# Side-chain substitutions in an antibody Fv against a DUF5348 protein

The target was a bacterial DUF5348 domain-containing protein, possibly a single domain of it: MKIVDITPCYRITLENGSYGMETYIDTDSKLRITFDDGKTLTGYIERVEYGTYPDENDTLIIRAEDDKLYILVGNGITDIEELSE

The starting Fv, with its heavy chain (HC) and light chain (LC) each numbered sequentially, was: VH: DVQLQESGPSLVKPSQTLSLTCSVTGDIDELEVWSWIRKFPGNRLEYMGYVSFQGDASYNPSLKSRISITRDTSKNQYYLDLNSVTTEDTATYYCANYNLDYWGQGTLVTVSA VL: DIVLTQSPATLSVTPGNSVSLSCRASQSIGNDLHWYQQKSHESPRLLIKAASTLMSGIPSRFSGSGSGTDFTLSINSVETEDFGMYFCQQDKRVLLTFGGGTKLEIK

Predicted complex (target, then binder):
Amino acid sequence: MKIVDITPCYRITLENGSYGMETYIDTDSKLRITFDDGKTLTGYIERVEYGTYPDENDTLIIRAEDDKLYILVGNGITDIEELSE
Amino acid sequence: DVQLQESGPSLVKPSQTLSLTCSVTGDIDELEVWSWIRKFPGNRLEYMGYVSFQGDASYNPSLKSRISITRDTSKNQYYLDLNSVTTEDTATYYCANYNLDYWGQGTLVTVSA
Amino acid sequence: DIVLTQSPATLSVTPGNSVSLSCRASQSIGNDLHWYQQKSHESPRLLIKAASTLMSGIPSRFSGSGSGTDFTLSINSVETEDFGMYFCQQDKRVLLTFGGGTKLEIK
């Protein structure tokens, strides 16, 4: 048995009525993030800052193409999609 | 372009709540995160916190028990409430976007007995 | 918290000379370092983003360099309108912090 690949990734769990959905996102992937109102944001995960339960939400920081940072919480995100570079 | 304007009282007594409004006009990014920053008399800048487009707020830990940042998206207005002020809260208060490339003109709030 | 230390606290210069302002971070912040100018009774103005990217409308005599922990703002041939406060700011963490500032004043 030998290691053939080591890839850093984020494991993302979205709330789903049928079963918990988990997806794996490479740490350097370009993403399209869709919100519950249909808006989208495209960019890269700059960082995740984990909150302290129960008082603080986890925070997702997205860097868009013009280096603008967006701060998101998991509430209101309905999809995260890896895009081809 | 985006324009920001702070408004509110210029004088507040100790123990009262300092309440400010930031009004935003222009080509507003609907995903924008809005911030409050203050500058103390010695030219020290302090980031106070933000409110996201989702309405989630996060605060500088030094202020967490006293601060509230909220928004009214329909008015493009953003609010700062700072409770139980002391003379040490005397500062010029600015609103800005999170990326700090748009700033209001600033409003001086003096806390004095 | 990420602490930004600016030096010197005050820098006296004769117009026409060039200067460099230092900002040092307490931990590596990559290029997540931004420079602001603030003149008396004005709001801060963003000069340089991401350590070295000059903002539109900012004179080319301003430049930024550095990465990681050590950053420099350079002003080539200082003009009288350049006097005021200069701050560095980091956004490597959600909690934004500012340096203590450098006052640029006429010699």
């Amino acid at each position: 048995m030998k290691i053939v690949d080591i890839t850093p990734c984020y494991r993302i769990t979205l709330e789903n009525g049928s079963y918990g959905m988990e997806t794996y996102i490479d740490t350097d992937s370009k993403l399209r993030i869709t919100f519950d109102d249909g808006k989208t944001l495209t960019g890269y995960i700059e960082r995740v800052e984990y909150g302290t339960y129960p008082d603080e939400n986890d925070t997702l920081i997205i860097r868009a193409e013009d280096d603008k940072l967006y701060i998101l919480v998991g509430n209101g995100i309905t999809d995260i999609e890896e895009l081809s570079e | 372009d985006v324009q920001l304007q702070e408004s509110g009282p210029s004088l507040v007594k100790p123990s009262q709540t300092l309440s400010l409004t930031c009004s935003v006009t222009g080509d507003i990014d609907e995903l924008e995160v809005w911030s409050w920053i203050r500058k103390f008399p010695g030219n020290r800048l302090e980031y106070m916190g933000y409110v996201s487009f989702q309405g989630d707020a996060s605060y500088n830990p030094s202020l967490k028990s006293r601060i509230s940042i909220t928004r009214d998206t329909s008015k493009n207005q953003y609010y700062l409430d700072l409770n139980s002020v002391t003379t040490e809260d005397t500062a010029t208060y600015y609103c800005a976007n999170y990326n700090l490339d748009y700033w209001g003109q600033g409003t001086l709030v003096t806390v004095s007995a | 918290d990420i602490v930004l230390t600016q030096s010197p606290a005050t820098l006296s210069v004769t117009p026409g000379n060039s200067v460099s302002l230092s900002c040092r971070a307490s931990q590596s912040i990559g290029n997540d370092l931004h420079w602001y100018q603030q003149k008396s009774h004005e709001s801060p103005r963003l000069l340089i983003k991401a350590a070295s990217t000059l903002m539109s409308g900012i004179p080319s005599r301003f430049s930024g360099s550095g990465s990681g922990t050590d950053f420099t703002l350079s002003i080539n041939s200082v003009e009288t309108e350049d006097f005021g406060m200069y701050f560095c700011q980091q956004d490597k963490r959600v909690l934004l912090t500012f340096g203590g500032g450098t006052k640029l004043e006429i010699k």

All structures and binding effects described here are computed predictions, and experiments might show something different.

## 1. LC L95H

The substitution LC L95H was predicted to leave binding about the same. Neither leucine nor histidine at this CDR-L3 position made a lasting contact with the target, which probably explains why the change in polarity mattered so little. The starting design remained the current lead.

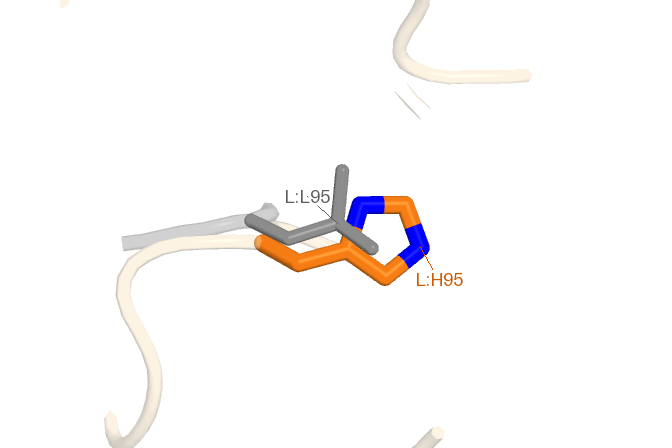
LC L95H is shown with the old side chain in gray and the new one in orange; target residues, blue in these close-ups, are too distant to appear here. Dashes in these pictures mark polar contacts in a single prediction; only those that persist from model to model count as bonds in the text.

## 2. HC F53Y/LC V94T

The variant HC F53Y/LC V94T was predicted to boost binding. In CDR-H2, HC F53 had rested against target F35 and L72. Tyrosine kept the F35 contact, exchanged L72 for K39 and formed a hydrogen bond to target D37.

In CDR-L3, LC V94 had lain against target E49 and I61, with its backbone hydrogen-bonded to E49. Threonine gave up that packing but kept the backbone bond and added a side-chain hydrogen bond to E49. Each substitution thus placed a hydroxyl near an acidic residue with little change in shape. Either or both could have supplied the gain, and both were carried forward in the current lead.

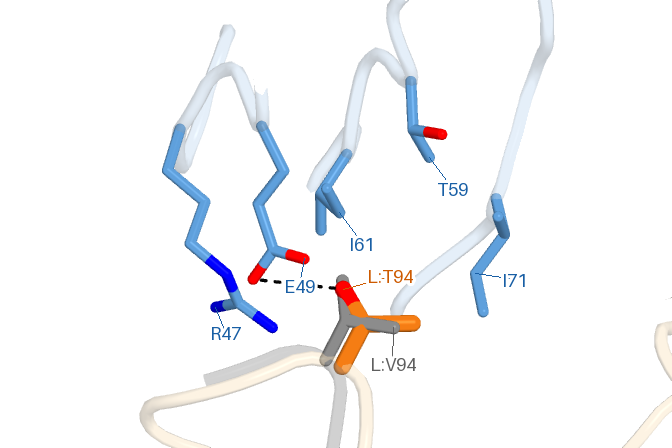
LC V94T is shown with target R47, E49, T59, I61 and I71.

## 3. HC E32D/LC D32T

With HC E32D/LC D32T, predicted binding was essentially unchanged. The shorter aspartate in CDR-H1 preserved the salt bridge that glutamate had made with target K68, suggesting that either acid could serve. In CDR-L1, threonine removed a negative charge close to target E46 but found no stable partner. Relieving that apparent repulsion brought no net benefit in this pair, and neither substitution was kept.

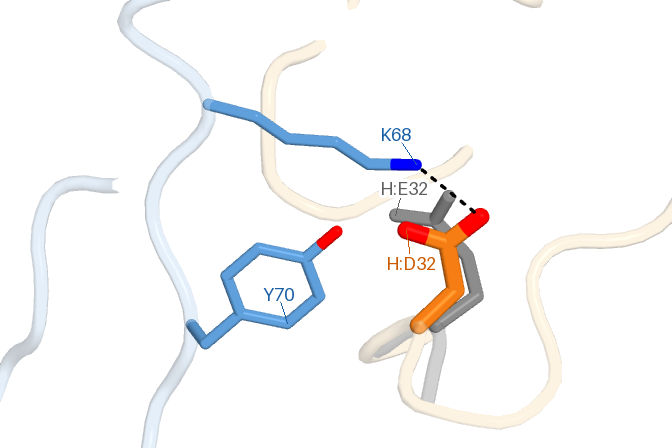
HC E32D is shown with target K68 and Y70.

## 4. LC T94F

LC T94F was predicted to diminish binding sharply. The backbone hydrogen bond to target E49 survived, but phenylalanine could not replace the bond made by the threonine hydroxyl, and its ring gained no steady packing in return. HC Y53 also lost contact with target K39, while a new salt bridge between HC K64 and target E56 did not make up the deficit. The position appeared poorly suited to a bulky nonpolar ring, and threonine stayed.

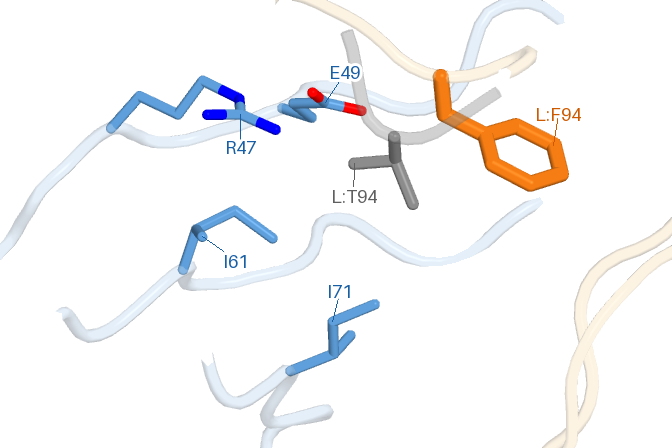
LC T94F is shown with target R47, E49, I61 and I71.

## 5. HC Y50N

Introducing HC Y50N had no clear effect on predicted binding. The CDR-H2 tyrosine had leaned on target I71, whereas the smaller asparagine only grazed it. Meanwhile, HC Y98 gained contact with target L69. The ring at HC 50 therefore seemed dispensable, perhaps because other residues also covered this hydrophobic patch. The current lead was unchanged.

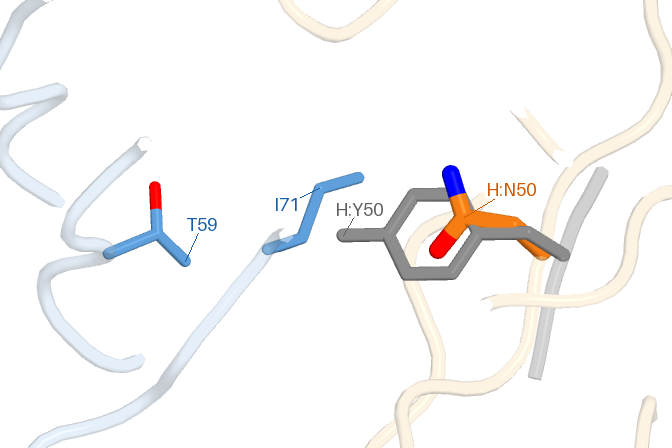
HC Y50N is shown with target T59 and I71.

## 6. LC T94L

The LC T94L variant was predicted to bind worse and was set aside. Leucine nestled against target E49, T59, I61 and I71, but both the side-chain and backbone hydrogen bonds to E49 disappeared. Together with the phenylalanine result, this suggested that a small side chain able to hydrogen-bond to E49 was worth more here than broader nonpolar contact.

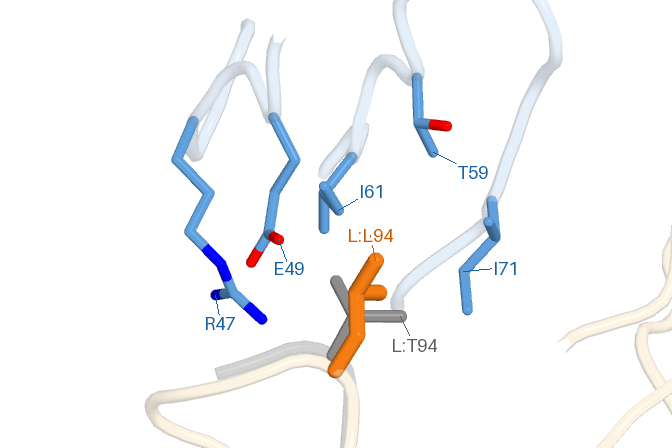
LC T94L is shown with target R47, E49, T59, I61 and I71.

## 7. LC D32S/LC R93K

LC D32S/LC R93K was predicted to bind about as well as the current lead. Serine, like threonine before it, removed the charge near target E46 without making a lasting contact. In CDR-L3, lysine preserved the positive charge of arginine and, like it, only brushed target R47 and E49. Both positions appeared peripheral, and neither substitution was adopted.

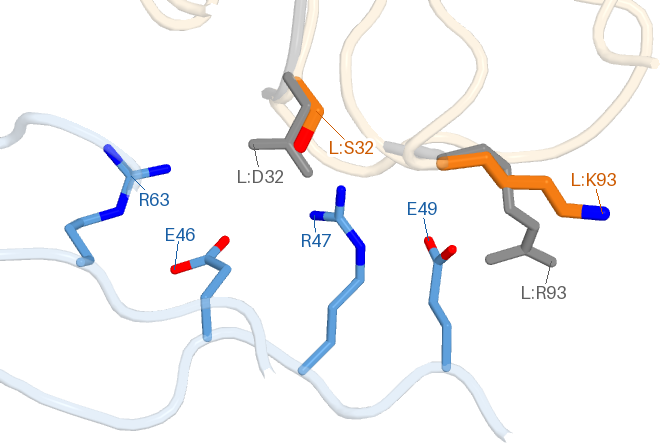
LC R93K and LC D32S are shown with target E46, R47, E49 and R63.

## 8. HC Y50W

Predicted binding held roughly steady with HC Y50W. Tryptophan lay against target I71 just as tyrosine had. Additional packing appeared elsewhere, between HC Q54 and target F35 and between LC T94 and target E49 and I61, without a net gain. HC 50 had now tolerated both a smaller and a larger side chain, and tyrosine was retained.

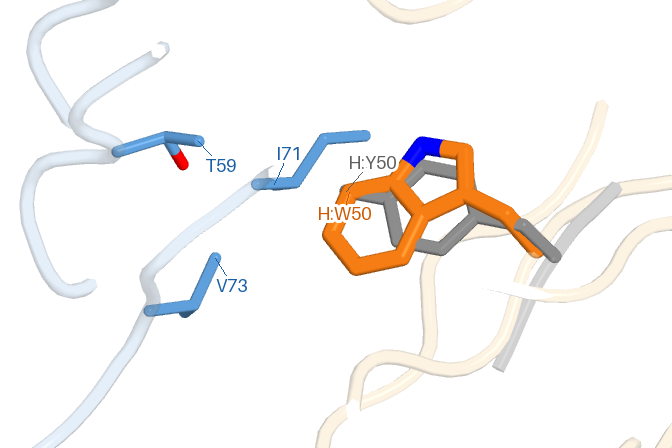
HC Y50W is shown with target T59, I71 and V73.

## 9. HC L31Q/LC D91G

The combination HC L31Q/LC D91G was predicted to impair binding. HC L31, in CDR-H1, had fitted against a hydrophobic cluster formed by target F35, L41 and Y70. Glutamine kept only Y70 from that cluster and hydrogen-bonded to the backbone of target T40. HC Y53 also lost its contact with target K39.

In CDR-L3, glycine preserved the bond from the LC 91 backbone to target R47. Lost hydrophobic packing was a plausible cause of the decline, although the added flexibility of glycine could also have contributed. Neither substitution was kept.

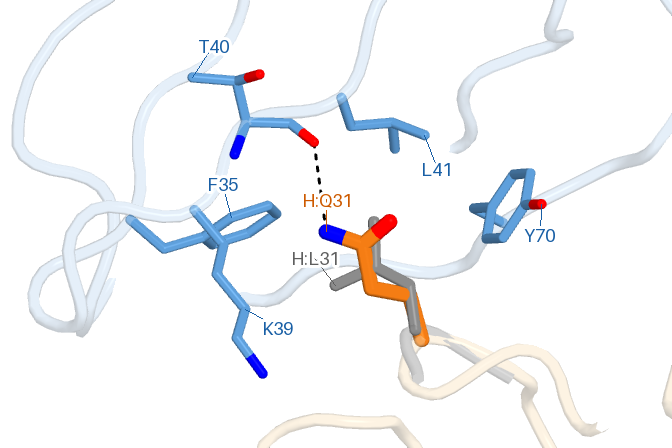
HC L31Q is shown with target F35, K39, T40, L41 and Y70.

## 10. HC Y98I

A large loss of binding was predicted for HC Y98I. Both tyrosine and isoleucine at this CDR-H3 position contacted target I71, and the variant even gained contacts elsewhere, so the contacts did not explain the result. The flat aromatic ring may have filled the space or supported the loop in a way that a branched side chain could not. Tyrosine remained in the current lead.

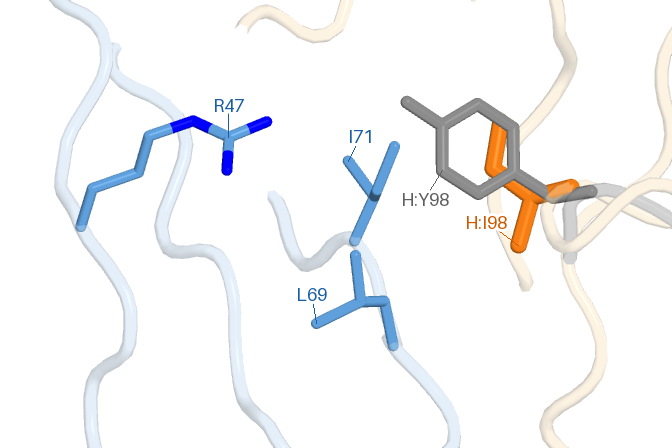
HC Y98I is shown with target R47, L69 and I71.

## 11. HC D29R/LC T94Y

HC D29R/LC T94Y was predicted to bind far worse. The complex could not be modelled reliably, so its new contacts were unknown. In the current lead, HC D29 of CDR-H1 formed a salt bridge with target K68 and both touched and hydrogen-bonded to target Y70. Arginine would have brought a positive charge toward that lysine, while tyrosine at LC 94 put a ring where phenylalanine had already fared badly. Either could have been responsible, and both were discarded.

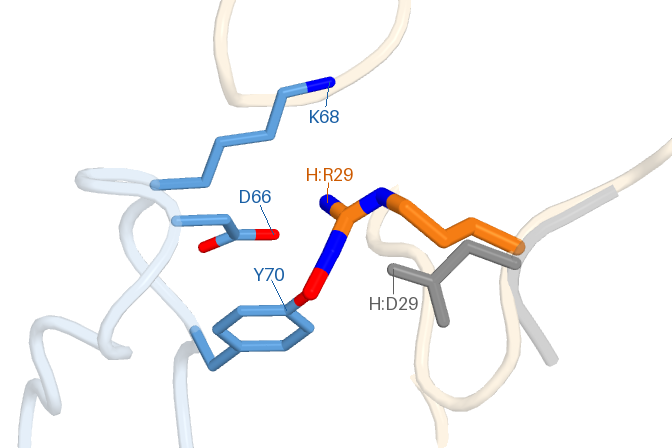
HC D29R is shown with target D66, K68 and Y70.

## 12. HC D56Y

The substitution HC D56Y was predicted to improve binding. In the current lead, this CDR-H2 aspartate had contacted only target V73. Tyrosine kept that contact, extended across target N57 and T59, and hydrogen-bonded to the N57 backbone. Elsewhere, HC Q54 gained contact with target F35, and HC Y98 with target L69.

The ring probably helped by covering more surface while still offering a polar group. Removing a negative charge near target E56 may also have been favorable. This variant became the current lead.

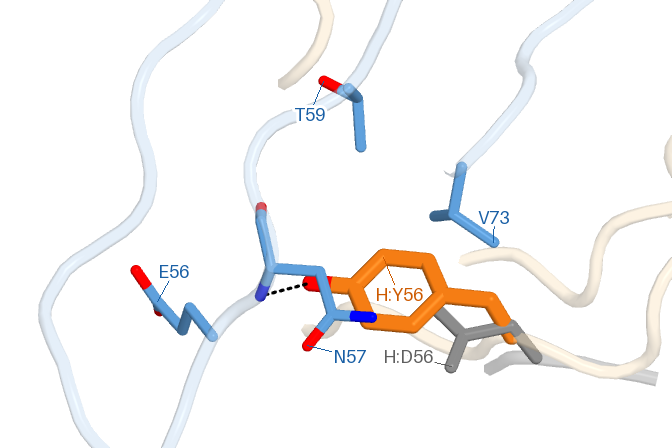
HC D56Y is shown with target E56, N57, T59 and V73.

## 13. HC Y98Q/LC K92E

Binding was predicted to diminish with HC Y98Q/LC K92E. HC Y98 had covered target L69 and I71; glutamine retained I71 but traded the L69 packing for a hydrogen bond to that residue's backbone. Neighboring HC N99 lost its own bond to the same backbone, along with its packing against target K68, and HC Y56 lost contact with target T59.

The charge reversal at LC 92, in CDR-L3, left its backbone bond to target R47 intact. The decline was consistent with a preference for tyrosine at HC 98, although the two effects could not be separated. Neither substitution was carried forward.

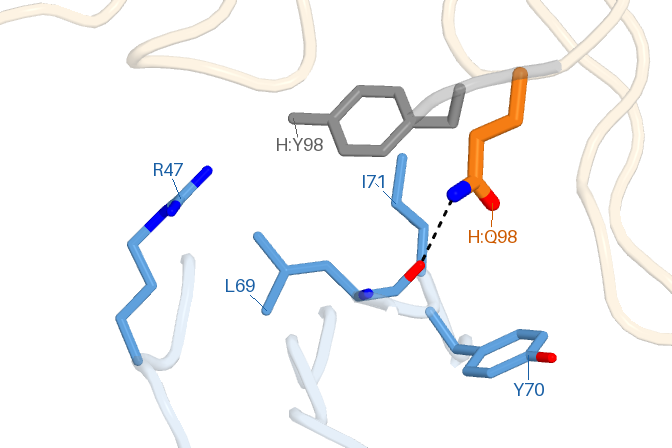
HC Y98Q is shown with target R47, L69, Y70 and I71.

## 14. HC E32G/LC T94L

The variant HC E32G/LC T94L was predicted to impair binding severely and was dropped. Glycine eliminated the salt bridge to target K68 and made only glancing contact with target Y70. Leucine again gained packing at the expense of hydrogen bonds, which in the current lead reached target R47 as well as E49. HC Y56 also lost its contacts with target N57 and T59. Since LC T94L alone had caused a smaller decline in an earlier background, removing the acid at HC 32 may have added to the damage.

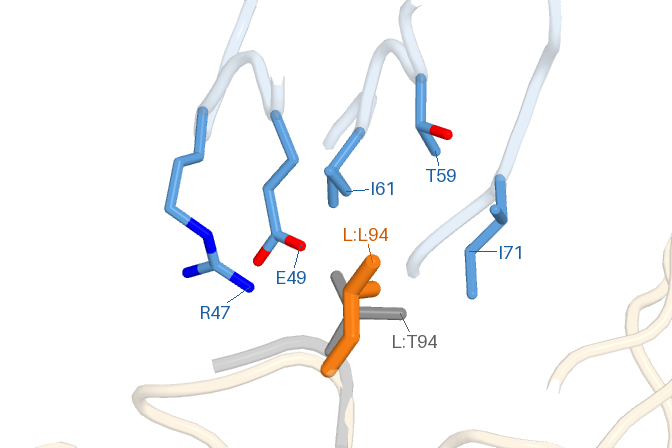
LC T94L is shown with target R47, E49, T59, I61 and I71.

## 15. HC Q54R/HC N99D

HC Q54R/HC N99D was predicted to bind much worse. In CDR-H2, HC Q54 had lain against target F35 and V73 and hydrogen-bonded to the backbones of V73 and N75. Arginine replaced these contacts with salt bridges to target D36 and D37.

In CDR-H3, HC N99 had contacted target K68 and L69 and bonded to the L69 backbone, whereas aspartate scarcely reached either residue. HC Y56 also lost its bond to target N57. The new salt bridges apparently could not offset the loss of amides that paired with the target's backbone, though the share of each substitution was unknown. Neither was kept.

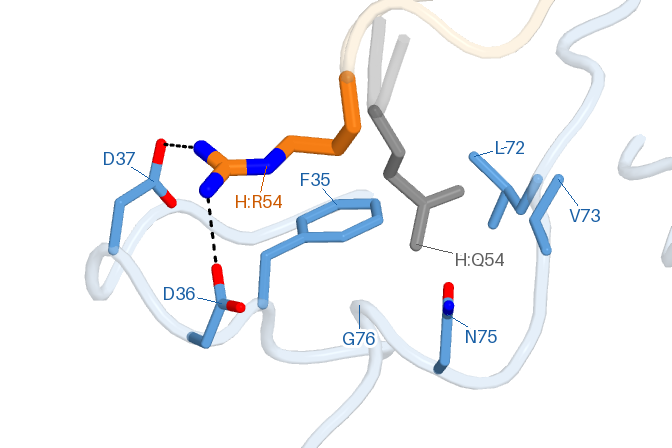
HC Q54R is shown with target F35, D36, D37, V73 and N75.

## The final design and the target's preferences

The best design was variant 12, which carried HC F53Y/HC D56Y/LC V94T. It was predicted to bind far better than the starting Fv, with moderate confidence in the modelled interface.

Its sequence was: VH: DVQLQESGPSLVKPSQTLSLTCSVTGDIDELEVWSWIRKFPGNRLEYMGYVSYQGYASYNPSLKSRISITRDTSKNQYYLDLNSVTTEDTATYYCANYNLDYWGQGTLVTVSA VL: DIVLTQSPATLSVTPGNSVSLSCRASQSIGNDLHWYQQKSHESPRLLIKAASTLMSGIPSRFSGSGSGTDFTLSINSVETEDFGMYFCQQDKRTLLTFGGGTKLEIK

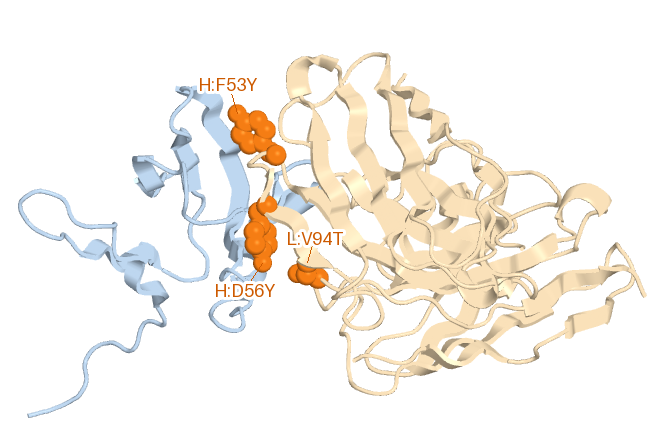
The final complex is shown with the target in pale blue, the binder in pale orange and the side chains that differ from the start as orange spheres.

The predictions favored tyrosine at HC 56, over target N57, T59 and V73, and at HC 98, against target L69 and I71. At LC 94 they favored a small hydroxyl-bearing residue facing target E49 and R47. Single substitutions supported each of these preferences.

Evidence from paired substitutions was less direct. It pointed to tyrosine at HC 53 beside target F35 and D37, a hydrophobic residue at HC 31 against target F35, L41 and Y70, acids at HC 29 and HC 32 for target K68, and neutral amides at HC 54 and HC 99 to pair with the target's backbone. HC 50, LC 32, LC 93 and LC 95 tolerated the substitutions tried.

The predictions argued against larger nonpolar or aromatic residues at LC 94 and against removing the ring at HC 98. More tentatively, they disfavored losing the acids near target K68 or exchanging backbone hydrogen bonds for new charges.